# Substitutions in a minibinder against RidA

The target is the bacterial enamine deaminase RidA.

Target sequence: MAAMPADLPVFLNPDAMPAPNGYSQVVLVPAGARLVQLAGQVGIRPDGTIAGPGFAEQAEQAFANVEAGLAAAGSGFEHVIRLGMFVTDFAAQGPTLRAVRDRYVNVAAPPVSTTLQVSRFFREGLLFELDVLAMVPG

Starting binder sequence: MSKRELRELLEELQRLALESHIIFRKLFKKVKGDPKKDKELRKAKKKVARELQKAMREVQREIEK

Structure prediction before any mutation:
Amino acid sequence: MAAMPADLPVFLNPDAMPAPNGYSQVVLVPAGARLVQLAGQVGIRPDGTIAGPGFAEQAEQAFANVEAGLAAAGSGFEHVIRLGMFVTDFAAQGPTLRAVRDRYVNVAAPPVSTTLQVSRFFREGLLFELDVLAMVPG
Amino acid sequence: MSKRELRELLEELQRLALESHIIFRKLFKKVKGDPKKDKELRKAKKKVARELQKAMREVQREIEK
């Protein structure tokens, strides 16, 4: 299908920018693309309980929540163009976050991303929040 | 190669990267709950991704000349 290359985002890592580590520096979104934006997802299960108590369980739950939200919009992690990832202790949590993330995202042409350490989230006991922007195919 | 041909090649490599990702997603679902197989699969995914990234970077550099 000749239109399929025009429907894909293009990820770039120009030599003029620093070498990326697990993310892309730039994404070009095709004209006319439909977008889906999710509310930030935390490690809260559908029944309202915190997955836990550890970071790995909360990160996994946040990614699962995003996957469900993307599916409801007719999308999936293969269409994600940007991640925002927020943690409470990057030194301790970063390796685990990378292991969880790498099961969900396209690591060969990964989303652009922002990762920040924050002091806390909206509810006591939360350790991770995931913000996602994706394209909707079709 | 012309710049048009190089852009077409880059798009095909990105298509291949997307197809690889879809395959790995299915495989990760099959090994859910097995930490040893999960770790092996993550290493394999990273190795495949590294080679695809190298190819795409080479093509991108040629486009930018």
């Amino acid at each position: 299908m000749a239109a399929m290359p025009a429907d894909l985002p293009v990820f770039l890592n120009p030599d003029a920018m620093p070498a990326p580590n697990g993310y892309s520096q730039v994404v070009l979104v095709p004209a006319g693309a439909r977008l889906v934006q999710l509310a930030g997802q935390v490690g809260i299960r559908p029944d309202g309980t915190i997955a836990g108590p550890g970071f790995a369980e909360q990160a996994e739950q946040a990614f699962a929540n995003v996957e469900a939200g993307l599916a409801a919009a007719g999308s999936g992690f293969e269409h994600v163009i940007r991640l925002g990832m927020f943690v409470t202790d990057f030194a301790a949590q970063g390796p685990t976050l990378r292991a969880v993330r790498d099961r969900y995202v396209n690591v060969a042409a990964p989303p652009v991303s922002t990762t920040l350490q924050v002091s806390r989230f909206f509810r006591e006991g939360l350790l991770f929040e995931l913000d996602v922007l994706a394209m909707v195919p079709g | 190669m012309s710049k048009r041909e190089l852009r077409e090649l880059l798009e095909e490599l990105q298509r291949l990267a997307l197809e690889s990702h879809i395959i790995f997603r299915k495989l990760f679902k099959k090994v859910k709950g097995d930490p040893k197989k999960d770790k092996e699969l993550r290493k394999a995914k990273k190795k495949v991704a590294r080679e695809l990234q190298k190819a795409m970077r080479e093509v991108q550099r040629e486009i930018e000349k």

Every structure and binding effect described here is computed, and nothing has been measured.

## 1. Positions 12 and 38

The first variant changes the binder's E to N at position 12 and D to V at position 38. E12 has no stable partner, while D38 forms a salt bridge with target R103. Computed binding goes down. Neither new residue engages the target, and binder R42 also leaves R103. The lost bridge is the likeliest cause, although the substitutions are not tested separately.

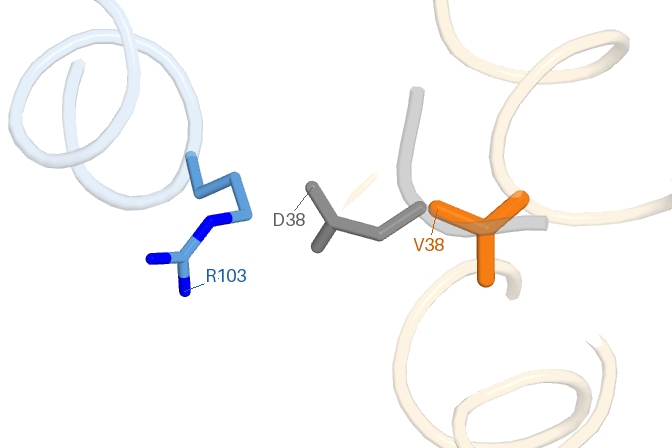
D to V at binder position 38 beside target R103, with the old side chain gray, the new one orange and the target blue. In every panel, a dashed line is a polar contact in that particular model; the description keeps to bonds found in a majority of the models.

## 2. Position 64

E to D at position 64 shortens a side chain that grazes target P14. Predicted affinity is essentially unchanged, and E64 stays. D64 hydrogen-bonds to the backbone of target D15 but sits near its negative charge, so gain and cost may cancel.

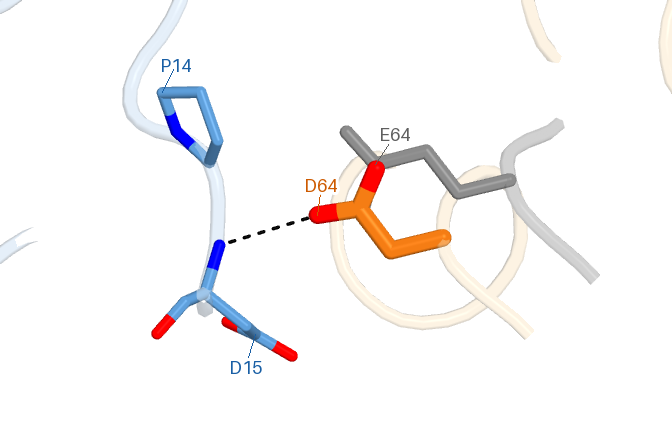
E to D at position 64, with target P14 and D15.

## 3. Positions 49 and 53

This variant combines A to E at position 49 with Q to R at position 53. A49 rests against target V107 and A108; Q53 touches A108 and hydrogen-bonds to the V107 backbone. The pair is inferior by the score. The binder cannot be placed reliably, so it is only a guess that larger, charged residues fit this loop poorly.

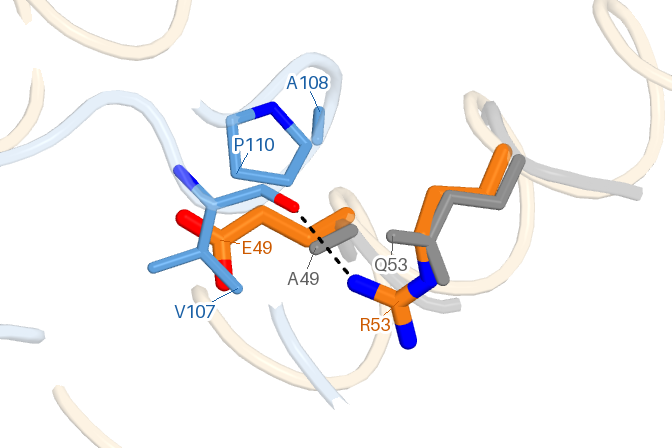
A to E at position 49 and Q to R at position 53, with target V107, A108 and P110.

## 4. Position 56

M to Q at position 56 replaces a second-helix methionine that just reaches target A108. Predicted affinity is higher, and this becomes the parent sequence. Q56 hydrogen-bonds to the A108 backbone, while binder E11 and Q14 gain packing contacts. The amide probably helps by satisfying a polar backbone group that methionine leaves unpaired.

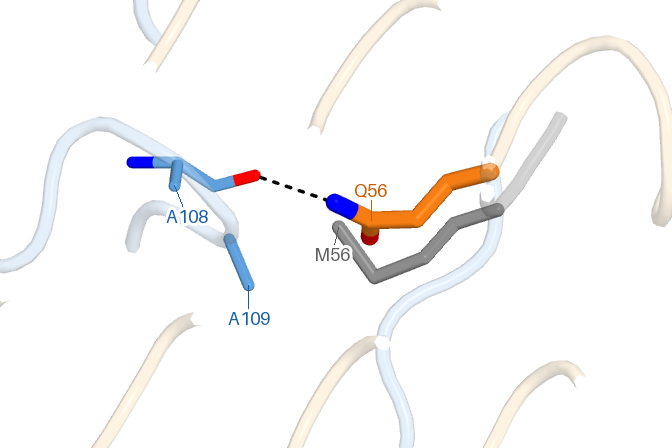
M to Q at position 56, with target A108 and A109.

## 5. Position 17

A to V at position 17 enlarges a first-helix residue lying against target A108. Computed binding goes down sharply. V17 still meets A108, but the binder shifts and its Q14 loses hold of target F11. There seems to be too little room for a branched side chain.

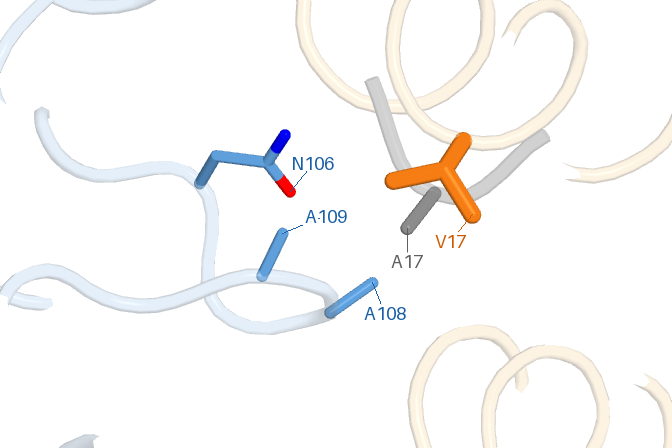
A to V at position 17, with target N106, A108 and A109.

## 6. Positions 22 and 25

Here I to L at position 22 accompanies R to K at position 25. I22 brushes target E78, while R25 pairs with target E67, hydrogen-bonds to the R103 backbone and lies against Y104. Predicted affinity is lower. L22 now packs against E78, and K25 trades all of arginine's contacts for a salt bridge there, suggesting that positive charge alone cannot replace the guanidinium group.

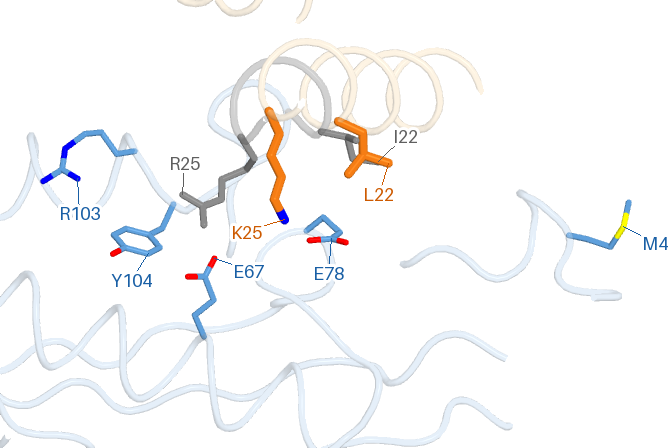
I to L at position 22 and R to K at position 25, with target E67, E78, R103 and Y104.

## 7. Position 14

Q to Y at position 14 alters a residue that hydrogen-bonds to the target's F11 backbone and touches F11 and A109. The variant is far inferior by the score. Y14 keeps the hydrogen bond, but neighboring binder residues lose contact with target L8 and V10, perhaps displaced by the ring.

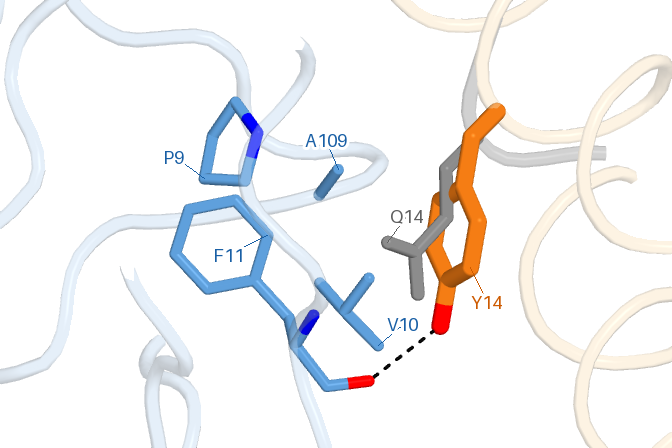
Q to Y at position 14, with target V10, F11 and A109.

## 8. Position 45

The substitution is K to M at position 45, where lysine hydrogen-bonds to the backbone of target D102 and V105 and leans on V107. Computed binding goes up, so M45 joins the parent sequence. Methionine packs against D102 and V107 without those hydrogen bonds. Possibly they never repaid the cost of partly burying lysine's charge.

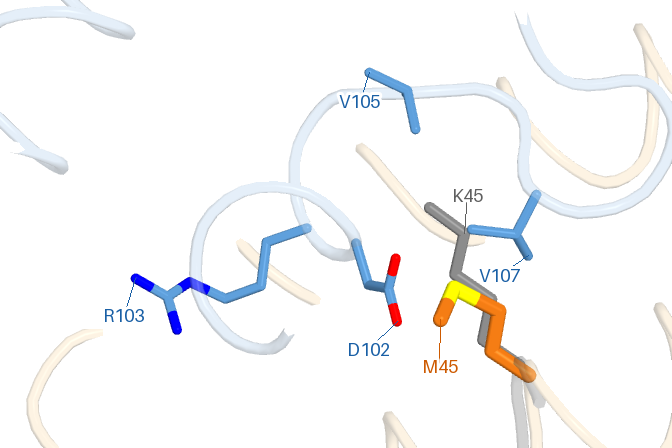
K to M at position 45, with target D102, V105 and V107.

## 9. Position 7

R to M at position 7 replaces a residue with no lasting target contact. Predicted affinity hardly moves, and R7 is retained. M7 only skims target V10, apparently too lightly to matter.

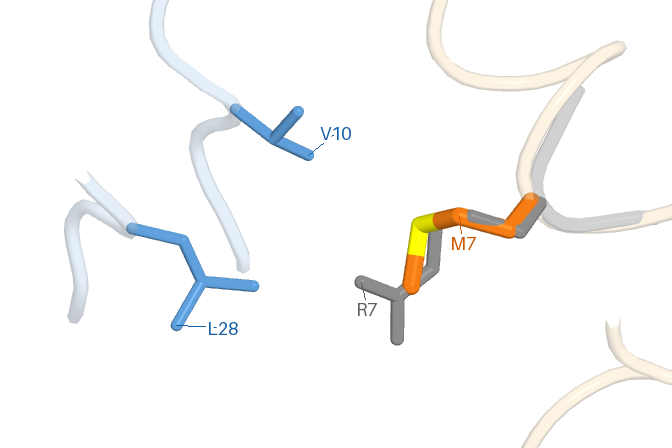
R to M at position 7, with target V10 and L28.

## 10. Positions 18 and 52

This variant carries L to K at position 18 and L to R at position 52. L18 contacts target L8 and E78, and L52 contacts target A108. Predicted affinity is much lower. K18 keeps E78 but loses L8; R52 stays on A108, but binder A17 comes off it. Charge probably suits these packed sites poorly, though either substitution could dominate.

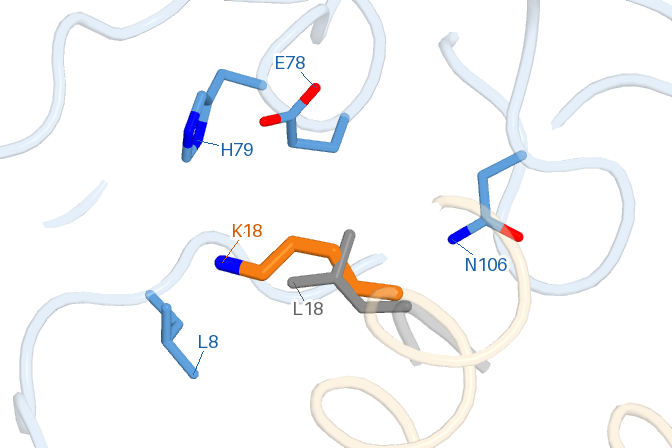
L to K at position 18, with target L8 and E78.

## 11. Position 10

L to R at position 10 changes a residue in glancing contact with target V10, F11 and L12. Computed binding holds about level, leaving the parent sequence as it is. R10 settles against V10, but binder E11 and Q14 lose packing, which may offset the gain.

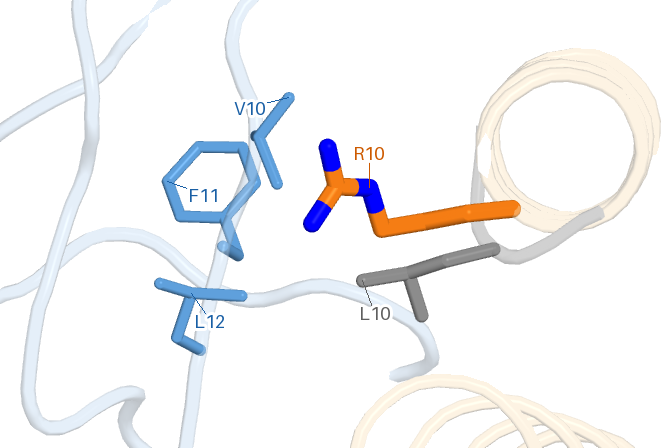
L to R at position 10, with target V10, F11 and L12.

## 12. Position 14

Q to Y at position 14 now appears alongside M45. The glutamine again bonds to the target's F11 backbone and touches F11 and A109. This variant is inferior by the score. Y14 preserves those contacts and adds target V10, yet binder E11 loses V10 and binder L18 loses target L8. The ring seems to pack at its neighbors' expense.

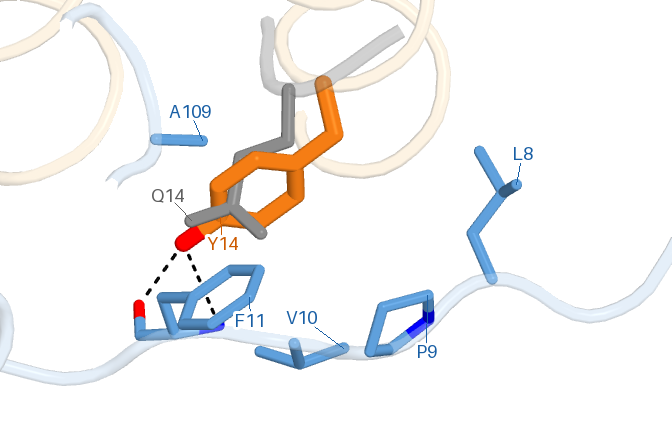
Q to Y at position 14, with target L8, V10, F11 and A109.

## 13. Position 25

R to M at position 25 exchanges the arginine that engages target E67, R103 and Y104. Computed binding goes down. M25 scarcely reaches R103, binder F28 loses its contact there, and binder H21 loses its hydrogen bond to target N106. Arginine appears to steady the surrounding interface as well as making its own bonds.

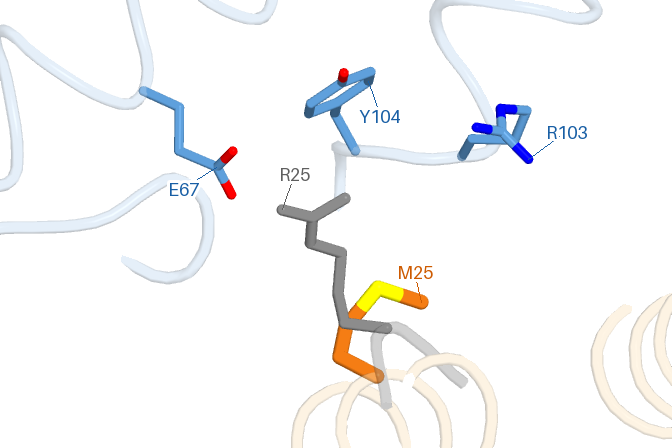
R to M at position 25, with target E67, R103 and Y104.

## 14. Positions 13 and 21

L to I at position 13 comes with H to F at position 21. L13 has no consistent partner, whereas H21 sits against target E78, V105 and N106, hydrogen-bonding to the backbone of the latter two. Predicted affinity is lower. I13 remains unengaged, and F21 adds packing against target F77 and Y104 but cannot make those bonds. Their loss is the likelier explanation, though the pairing leaves it unproven.

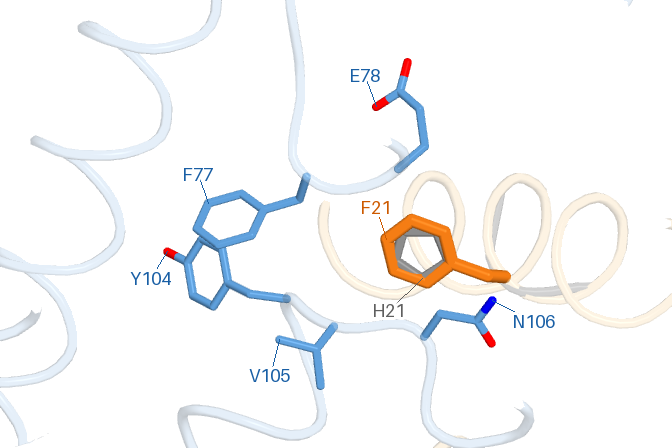
H to F at position 21, with target F77, E78, Y104, V105 and N106.

## 15. Position 57

R to E at position 57 reverses a charge that pairs with target D15. The score is about the same, and the parent sequence keeps R57. Neither E57 nor binder R61 holds D15 in this variant, which suggests that these salt bridges contribute little.

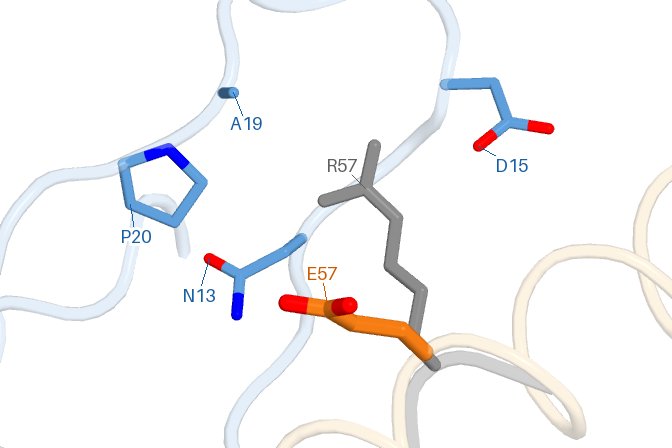
R to E at position 57, with target N13 and D15.

## 16. Positions 25 and 38

The substitutions are R to E at position 25 and D to W at position 38, whose original residues form salt bridges with target E67 and R103, respectively. Computed binding goes down steeply. No dependable bound arrangement emerges, so the new contacts are unknown. Removing both bridges and putting an acid near E67 could account for the drop.

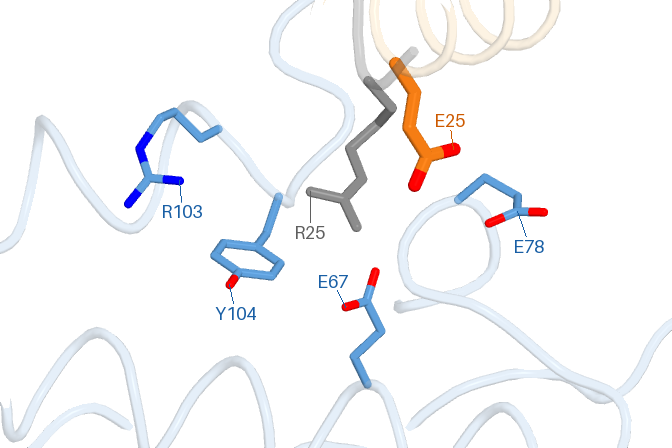
R to E at position 25, with target E67, E78, R103 and Y104.

## 17. Positions 42 and 45

This variant makes R to M at position 42 and M to Q at position 45. R42 touches target A99 and lies near the like-charged target R103; M45 rests on target D102 and V107. It is superior by the score, and both substitutions enter the parent sequence. M42 makes only light contacts, while Q45 keeps V107 and hydrogen-bonds to the D102 backbone. Relieved repulsion, a hydrogen bond from an uncharged side chain, or both may be responsible.

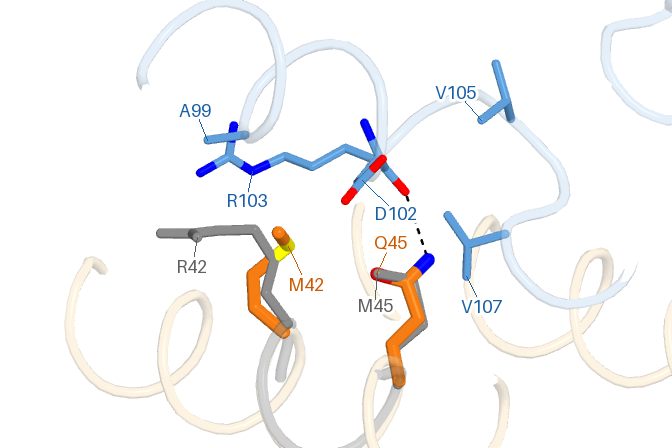
R to M at position 42 and M to Q at position 45, with target A99, D102, R103 and V107.

## 18. Position 14

With M42 and Q45 in place, Q to Y at position 14 replaces a glutamine that touches target F11 and bonds to its backbone. Predicted affinity is lower. Y14 keeps both interactions and adds target A109, but binder L18 loses target L8. That loss recurs with tyrosine in every background, pointing to crowding.

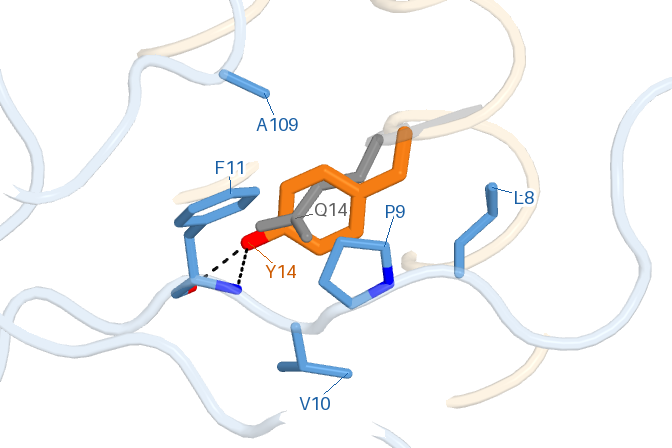
Q to Y at position 14, with target L8, F11 and A109.

## The resulting design

The best design is variant 17, far superior to the start by the score and with a confidently predicted interface. Its net substitutions all lie in the second helix: R to M at position 42, K to Q at position 45 and M to Q at position 56.

Final binder sequence: MSKRELRELLEELQRLALESHIIFRKLFKKVKGDPKKDKELMKAQKKVARELQKAQREVQREIEK

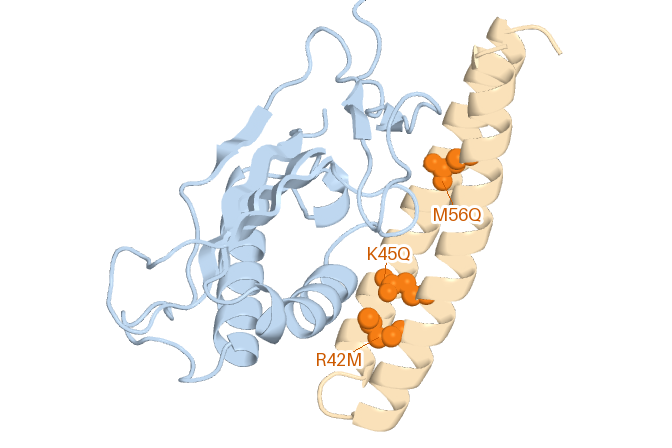
The whole final complex, with the target pale blue, the binder pale orange and side chains that differ from the start as orange spheres.

## What the predictions favor

The predictions favor side chains that hydrogen-bond to the target's backbone from D102 to A108, as binder H21, R25, Q45, Q53 and Q56 do. Binder Q14 does the same at target F11, and is consistently preferred to tyrosine. At position 25, arginine, which also pairs with target E67, fares better than any variant replacing it. Around target R103, the preferred binder has aspartate at position 38 and uncharged residues at positions 42 and 45.

Close packing appears to call for a small alanine at binder position 17 and, on the less direct evidence of paired substitutions, alanine at 49 and leucines at 18 and 52. Added bulk or charge is best avoided there. The substitutions tried at binder positions 7, 10, 57 and 64 leave predicted affinity about level, so these look like the most forgiving places to vary.